# Refining a minibinder against chorismate lyase

This site on chorismate lyase posed a problem of mixed chemistry: a strand with exposed backbone ran among hydrophobic side chains, bordered by loops bearing both kinds of charge. A binder had to cover the nonpolar surface while compensating the polar groups it stripped of water.

Target sequence: MLWQAPFQQIVQGHKNEDLNGPWRLILLGDGSLTRHLQLLTGQPVQIELIGMEHQEVAGAKDPLEVSELAVPLIKRQVWLCCCGQKLAWAESWWNREQAAQNLLDKSLPIWRSLTIKRAELFREVDGLALVNESWLEQSFDCTGPFWSRHYRFFRNSKELTVIREVFSPALEMWLGASTNTKNLE

Starting binder, 92 residues: SPPSVDVIAFFKPGSGGLGLARLVLESRRNPEKLTELQREVVDLLYKANKKARDNPEAQKEYRKIMREAAKGASLKDIKKMLRELIKKIEAQ

A model of the two together, with the target as the first chain:
């Protein structure tokens, strides 16, 4: 049976067995970060807009997939706050016209803005990273490095946005440690 | 200007790159458990990353080293690549 025998091979073939299950779900799953935080904490998640900034072309530090978007770009940055603390930082890149059509309320989670009309939405996780900066350490009140993912959203096979999310280690209270203490290889 | 981040380790989902990420995380949690080679590689990762911060060509080379790690390059090879990158940056 393909499902029984390939399941163990598929799991091992993903090269993700070193991440614990809850972290695999949040980093690699199709779920919205905002919804995941609400489910994990049982509390409302507040979006704090840092800003929206015009950008002519993809920057050197941006995810590589940002170069796939039609220029000119706009970049949106937010804190995701819950339980009296910042639990995540997120940024998204958009074509400027697409942003105007899709981000009617700049404080809404991107997932909510894109699904208001029940339109189909596809997420493709493009990469995982460990990131750091001193301002993140101050904001999370924790030393780095921090887990990050970036992904693209598509609608009708057309790329809409590139999103980067950075996760506070405070999530370990709900998820546990991201990796086990087995022997390093 | 809006804030940005430094990428210490990068890998595609399902690649072999998680071993390097585990090493970076373990170096923060239990630095005393690292071998000398493991510690050297972590130190070189941070040094190369810092020196490449405002150098787009060096950032491309740093990310190439991350891709070689995801393909299964040994820690000895990664150490060598990082040292060569640092030398190139410092020669500018």
């Amino acid at each position: 049976m393909l499902w029984q025998a390939p399941f163990q091979q598929i799991v091992q073939g993903h090269k993700n067995e070193d991440l614990n299950g809850p972290w695999r779900l949040i980093l690699l799953g199709d779920g919205s970060l905002t919804r995941h935080l609400q489910l994990l904490t049982g509390q409302p998640v507040q979006i704090e807009l840092i800003g929206m900034e015009h950008q002519e072309v993809a920057g050197a530090k941006d995810p590589l997939e940002v170069s796939e978007l039609a220029v000119p770009l706009i970049k949106r940055q937010v804190w995701l706050c819950c339980c009296g603390q910042k639990l995540a930082w997120a940024e998204s890149w958009w074509n400027r016209e697409q942003a105007a059509q899709n981000l009617l309320d700049k404080s809404l989670p991107i997932w909510r803005s894109l699904t208001i009309k029940r339109a189909e939405l596809f997420r493709e996780v493009d990469g995982l990273a460990l990131v750091n900066e001193s301002w993140l350490e101050q904001s999370f009140d924790c030393t780095g490095p921090f887990w990050s993912r970036h992904y693209r959203f598509f609608r009708n096979s057309k790329e809409l946005t590139v999103i980067r999310e950075v996760f506070s280690p405070a999530l370990e209270m709900w998820l546990g440690a991201s990796t086990n203490t087995k022997n390093l290889e | 200007s809006p804030p940005s981040v430094d990428v210490i380790a990068f890998f595609k989902p399902g690649s072999g790159g998680l071993g390097l990420a585990r090493l970076v995380l373990e170096s923060r949690r239990n630095p005393e458990k690292l071998t000398e080679l493991q510690r050297e590689v972590v130190d070189l990762l941070y040094k190369a990353n810092k020196k490449a911060r405002d150098n787009p060509e060096a950032q491309k080379e740093y990310r190439k080293i991350m891709r070689e790690a995801a393909k299964g390059a040994s820690l000895k090879d990664i150490k060598k690549m990082l040292r060569e990158l640092i030398k190139k940056i410092e020669a500018q």

Nothing was measured in a laboratory; every structure and outcome came from computation. Each variant was built on the current lead, the best design up to that point, and compared with it.

## Helix 3 and the N-terminal loop

The model suggested that Gln59Leu left affinity for the target higher than before. In helix 3, glutamine had only grazed target Ala60 and Lys61, whereas leucine packed against both, probably suiting the alanine's methyl group and the lysine's hydrocarbon stem. This variant became the current lead.

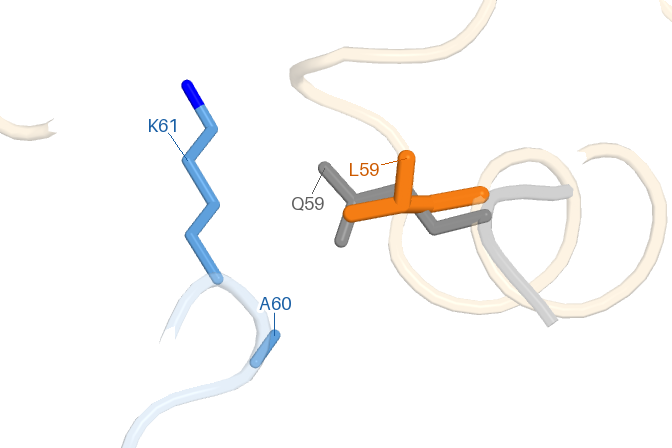
Gln59Leu beside target Ala60 and Lys61, with the old side chain gray, the new one orange and target residues blue. Only one of the repeated predictions is pictured each time, with dashes for its possible hydrogen bonds; the text counts only contacts that most of the models share.

Val7Glu with Leu59Ile was a predicted gain for binding, and both were carried forward. In the N-terminal loop, a loosely touching valine gave way to a glutamate that lay against target Ala129 and formed a salt bridge with target Arg164. Ile59 kept leucine's partners. Charge pairing was a plausible cause, although neither substitution was tested alone.

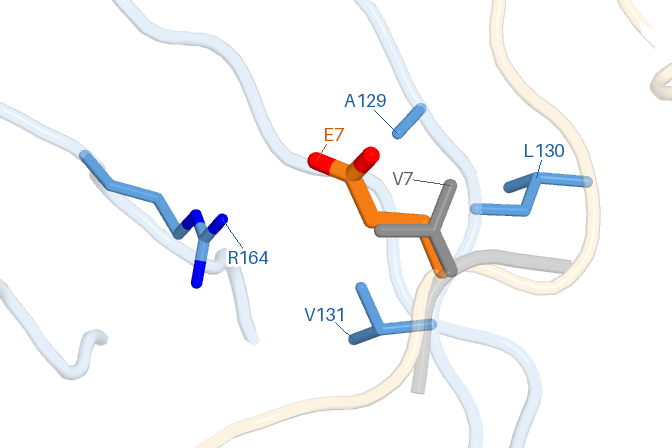
Val7Glu with target Ala129, Leu130, Val131 and Arg164.

Within the binder, the combination of Pro3Leu and Val5Leu decreased predicted affinity and was dropped. Leu3 added contact with target Ile50, while Leu5 reached target Val166 but left Glu133 and Trp135. Losing proline's rigidity or valine's compact fit could have outweighed the new contacts.

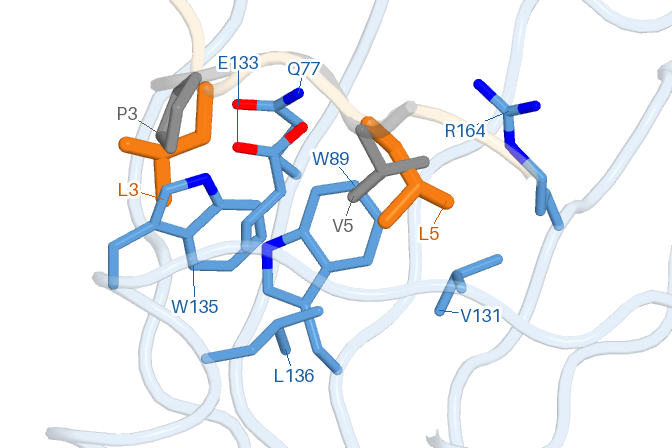
Pro3Leu and Val5Leu near target Gln77, Trp89, Val131 and Trp135.

The model suggested that Val5Ile with Gly17Ala left affinity about where it was, so neither was kept. Isoleucine, β-branched like valine, retained the same partners, including target Trp89, Val131 and Trp135. Binder loop residue Gly17 had merely brushed target Asn16, and alanine found no lasting contact.

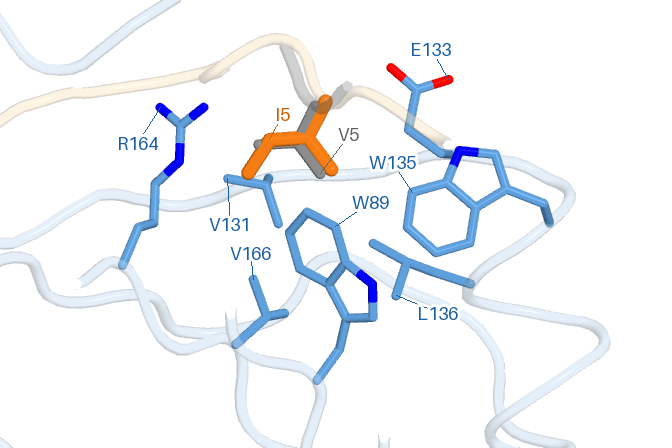
Val5Ile among target Trp89, Val131, Glu133 and Trp135.

Pro2Lys was predicted to be roughly binding-neutral and was set aside. Proline had rested on target Glu53 and Gln77; lysine gave up Gln77 and formed a salt bridge with Glu53. An ion pair at a flexible chain end may have earned little against competing water.

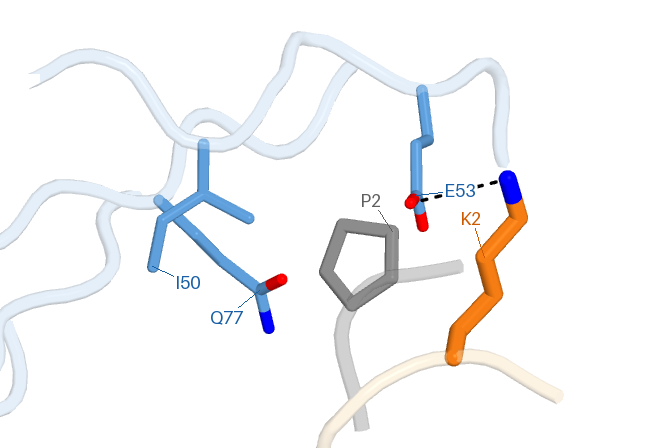
Pro2Lys near target Ile50, Glu53 and Gln77.

The Arg63Leu change in the binder's helix 3 decreased its computed affinity and was rejected. Arginine had donated hydrogen bonds to the backbone of target Ala60, Lys61 and Asp62, which a leucine side chain cannot do. Those bonds apparently mattered more than relieving the repulsion from target Arg164.

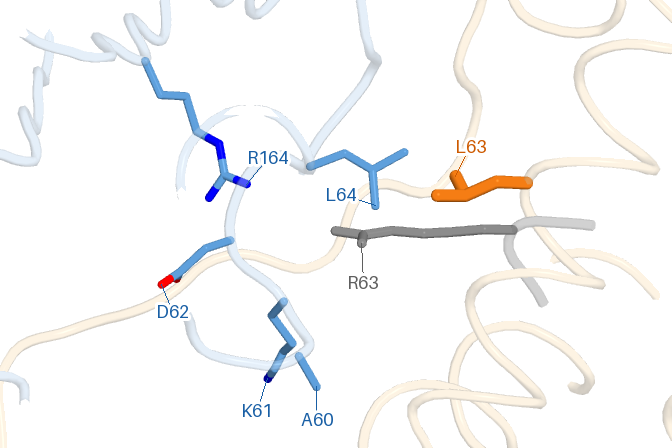
Arg63Leu with target Ala60, Lys61, Asp62 and Arg164.

The model suggested that Ser4Asp left affinity higher than before, and it joined the current lead. Aspartate preserved serine's backbone hydrogen bond to target Trp135 and added a salt bridge with target Lys61. That attraction seemingly outweighed the nearby negative charge of target Glu133.

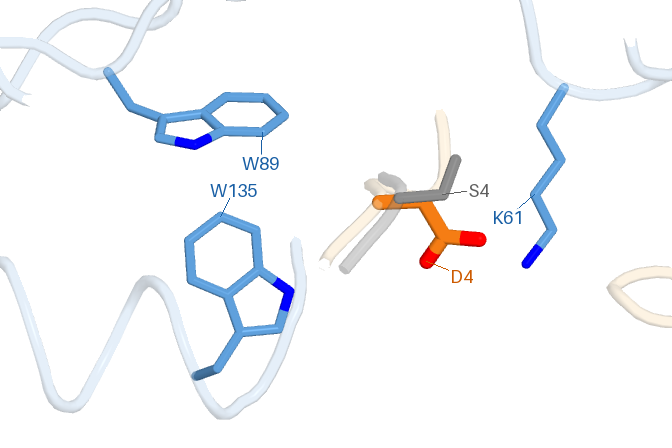
Ser4Asp with target Lys61, Trp89 and Trp135.

Asp6Thr was a predicted gain for binding and was also kept. Aspartate had paired with target Lys61 and bonded to the backbone of target Asn132, but sat close to the like-charged Glu133. Threonine packed against Lys61 and hydrogen-bonded to Glu133 instead. With binder Asp4 already engaging the lysine, a neutral hydroxyl probably suited this spot better than another carboxylate.

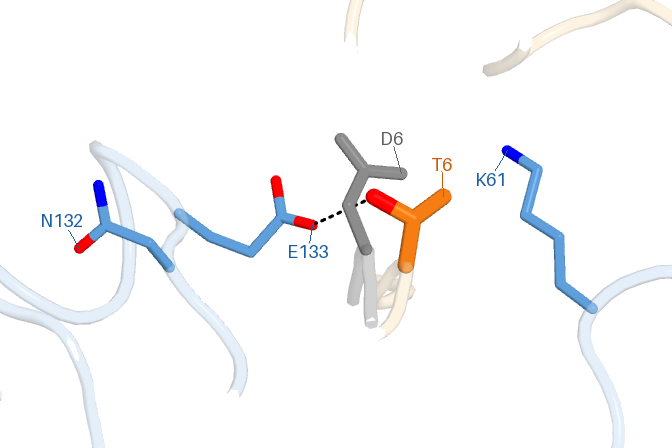
Asp6Thr with target Lys61, Asn132 and Glu133.

## The strand and its path into helix 1

Introducing Leu18Phe and Ala21Gly into the binder decreased its predicted affinity, and the pair was discarded. In the loop, Phe18 met the same target residues as leucine: Asp18, Leu19 and Trp147. In helix 1, Gly21 lost most of alanine's packing against target Leu130 and Trp147. Glycine also destabilizes helices, making it the likelier, though unproven, cause.

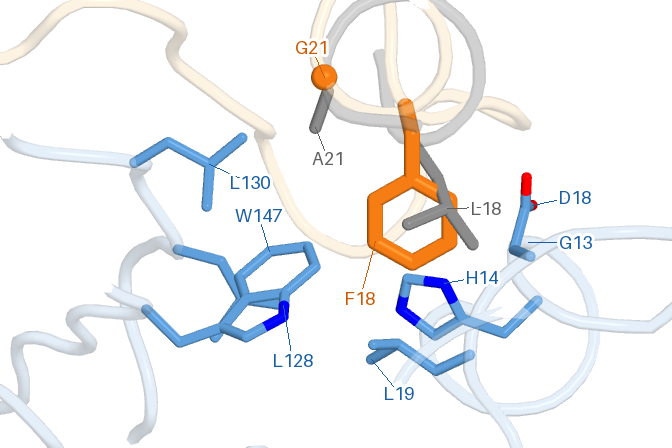
Leu18Phe and Ala21Gly near target Asp18, Leu19, Leu130 and Trp147.

The model suggested that Phe11His with Ala73Leu left affinity higher than before, and both entered the current lead. On the strand, His11 retained phenylalanine's backbone pairing and packing with target Leu128 but lost target Trp147. Loop position 73 made no sustained target contact with either side chain. Elsewhere, binder Arg29 bonded to target Ser178 and binder Arg67 reached target Leu64, but contacts at the substituted positions did not explain the gain.

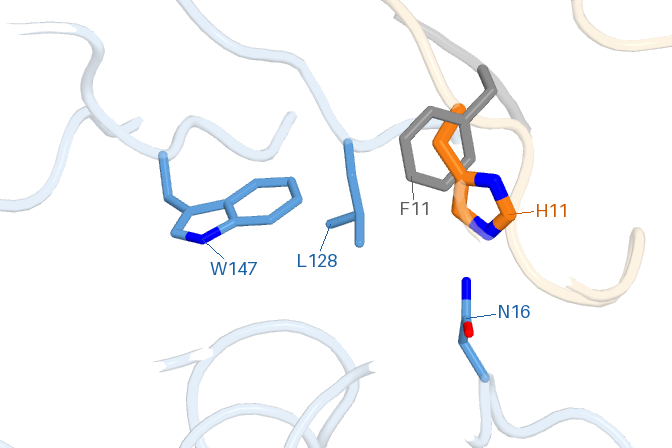
Phe11His with target Asn16, Leu128 and Trp147.

Ala9Leu with Leu25Phe was a predicted loss for binding and was not kept. Leu9 preserved the strand's backbone pairing with target Leu130 and added side-chain packing there. In helix 1, Phe25 added target Pro145 to leucine's partners, Leu130 and Trp147. Enlarging both residues around the same target leucine may have crowded it; binder Pro3, Thr6 and Arg22 also lost contacts.

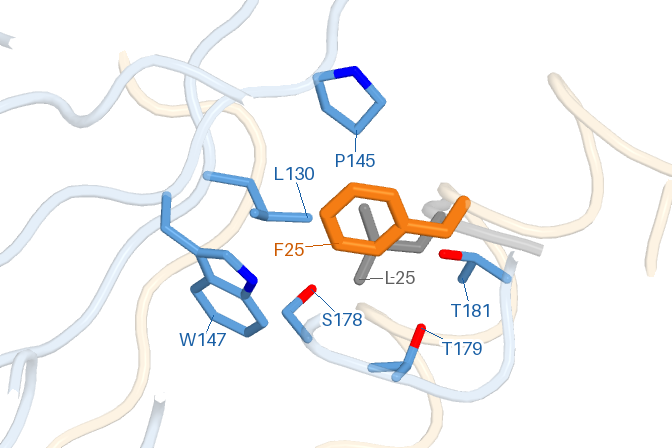
Leu25Phe with target Leu130, Pro145 and Trp147.

Within the binder, the Gly14Asn change decreased modelled affinity and was dropped. Neither residue held a contact with the target, yet the binder shifted position, Thr6 losing its grip on target Lys61 and Glu133, and His11 its packing on target Leu128. The loop may have needed glycine's backbone freedom.

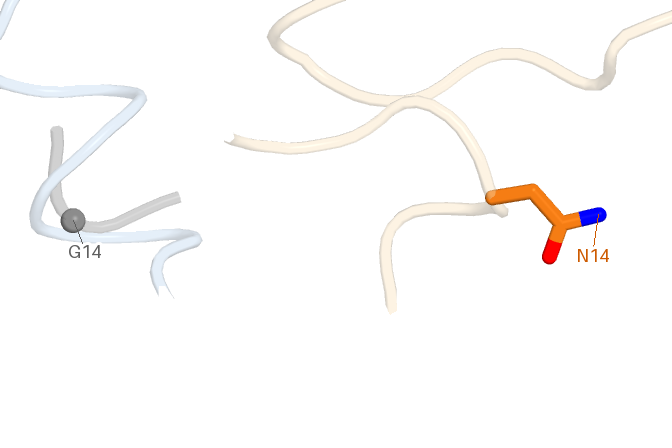
Gly14Asn, with the old binder laid onto the new pose and no target residue close enough to draw.

The model suggested that Phe10Tyr with Arg22Pro left affinity far lower than before, so both were rejected. Tyr10 stayed against target Gly127 and added a hydrogen bond to the backbone of target Asp126. Arg22 had lain along target Thr179 and Asn183 and bonded to the Asn180 backbone; proline touched only target Asp18. Lacking an amide hydrogen, proline may also have distorted helix 1, though its effect was not isolated.

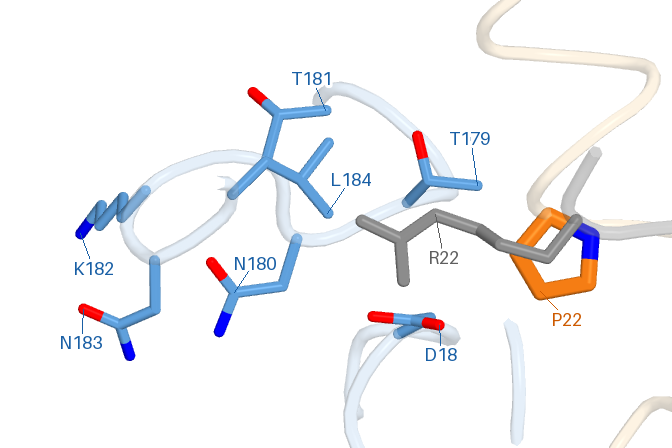
Arg22Pro with target Asp18, Thr179, Asn180 and Asn183.

Pro13Arg with Arg53Lys was a predicted loss for binding and was discarded. Just past the strand, proline had nestled against target Leu28, Val125, Asp126 and Gly127, whereas arginine found no stable partner. In helix 2, Lys53 kept the backbone bond to target Lys61 but lost arginine's salt bridge with target Glu133. The binder shifted, pulling Pro3 off target Gln77 and Trp135. Either substitution could have contributed.

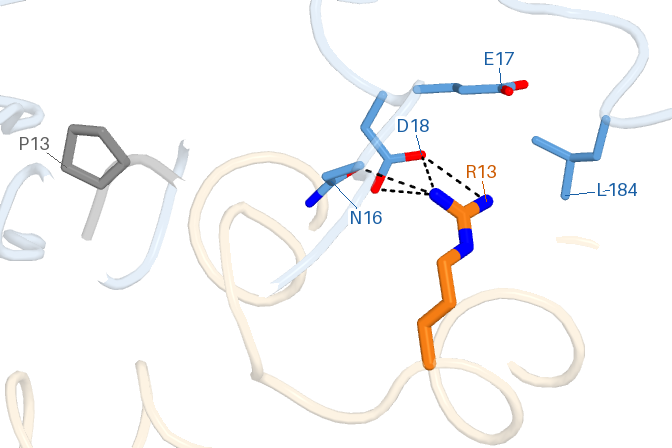
Pro13Arg near target Asn16, Glu17, Asp18 and Leu184, with the old binder laid onto the new pose.

## The rim of the interface

The Tyr46Phe change in the binder's helix 2 did not appreciably alter predicted affinity and was not adopted. Tyrosine had only skimmed target Asn132 and Pro145, and phenylalanine made no lasting contact, so the hydroxyl seemed to contribute little.

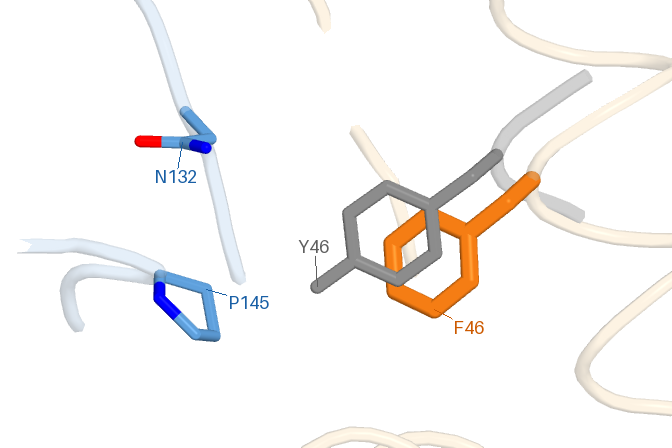
Tyr46Phe near target Asn132 and Pro145.

The model suggested that Arg29Tyr, in helix 1, left affinity about where it was, and the current lead stood. Arginine's hydrogen bonds to target Ser178 and Thr179 gave way to ring packing against Thr181 and Lys182. Binder Asn30 gained a bond while Arg22 lost its contacts, so the exchanges perhaps cancelled.

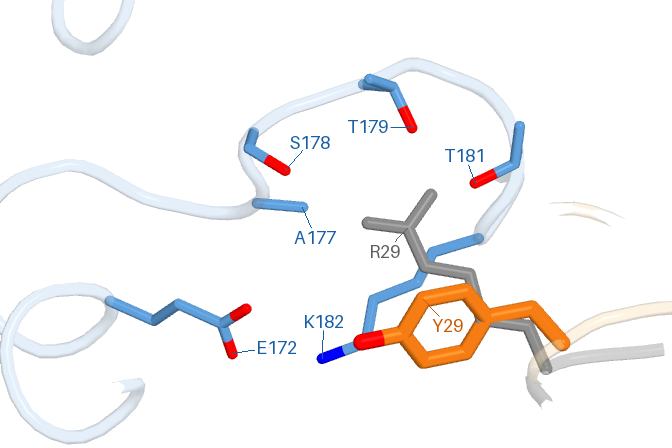
Arg29Tyr with target Ser178, Thr179, Thr181 and Lys182.

Asp4Val with Leu34Ala was a predicted loss for binding and was dropped. Valine kept the backbone bond to target Trp135 but could not pair with target Lys61. Binder loop residue Leu34 had only brushed target Leu184, and alanine lost even that. The missing salt bridge was the likelier cause, consistent with the Ser4Asp result.

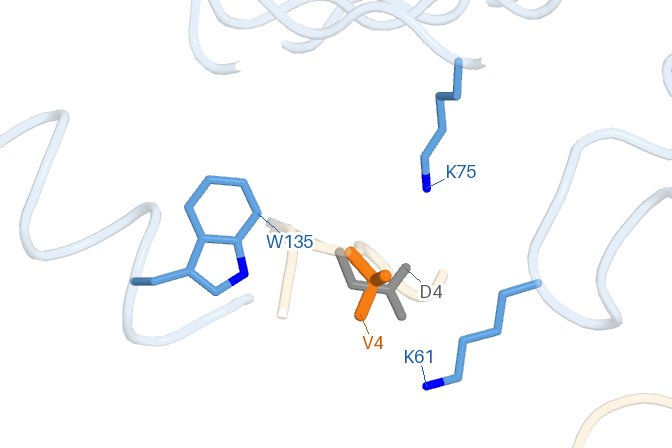
Asp4Val with target Lys61, Lys75 and Trp135.

Within the binder's helix 1, the Glu26Ile change left computed affinity essentially unaltered and was not kept. Isoleucine added target Thr181 to glutamate's contact with Leu184, while binder Arg22 changed partners and Arg29 lost its bond to target Ser178. The target's C-terminal stretch appeared to accept several arrangements about equally.

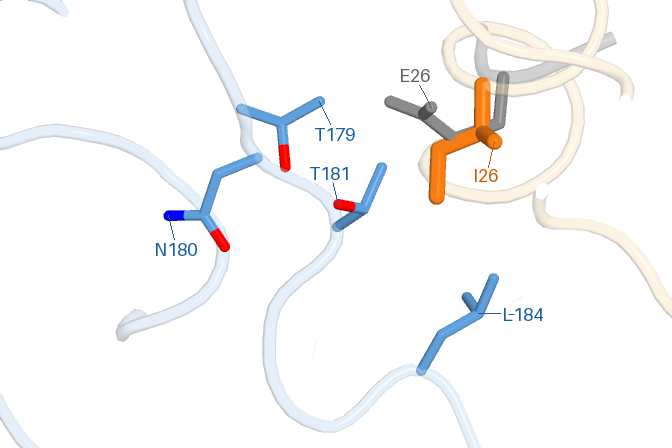
Glu26Ile with target Thr179, Asn180, Thr181 and Leu184.

## What the target wants from a binder

The best design carried Ser4Asp, Asp6Thr, Val7Glu, Phe11His, Gln59Ile and Ala73Leu. Its interface was modelled with confidence, and its predicted binding was far better than the starting binder's.

Final binder: SPPDVTEIAFHKPGSGGLGLARLVLESRRNPEKLTELQREVVDLLYKANKKARDNPEAIKEYRKIMREAAKGLSLKDIKKMLRELIKKIEAQ

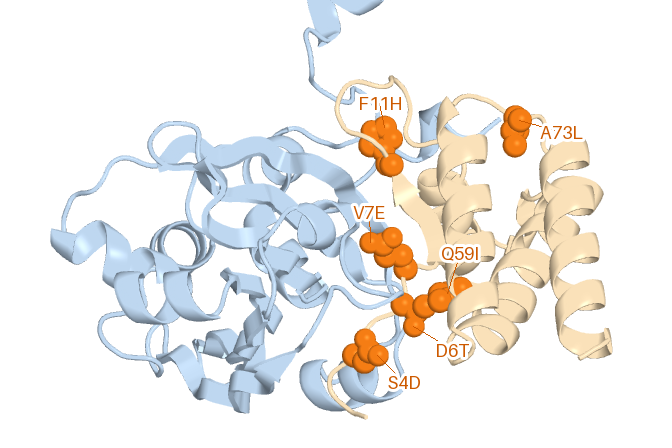
The final complex, with the target pale blue, the binder pale orange and side chains that differ from the start as orange spheres.

The predictions favored a core in which binder residues 8, 9 and 11 paired their backbone with target Leu130 and Leu128. Around it, modest nonpolar side chains at binder positions 18, 21 and 25 covered target Leu19, Leu130 and Trp147. Binder Pro13 fitted beside target Val125, while Pro3 and a β-branched residue at 5 met the patch around target Trp89.

Near target Lys61 and Glu133, they favored carefully placed polar groups on the binder: a carboxylate at 4, a neutral hydroxyl at 6 and arginine at 63 to bond with the target's backbone. An aliphatic residue at 59 suited target Ala60. Support for binder Glu7, His11, Leu73, Arg22 and Arg53 came only from paired substitutions, and Glu7's salt bridge was absent from the final model.

The predictions argued against replacing binder Gly14 with asparagine and, less directly, against glycine or proline within helix 1 and extra bulk around target Leu130. The substitutions tried at binder positions 2, 26, 29 and 46 made little predicted difference, even when they added a contact.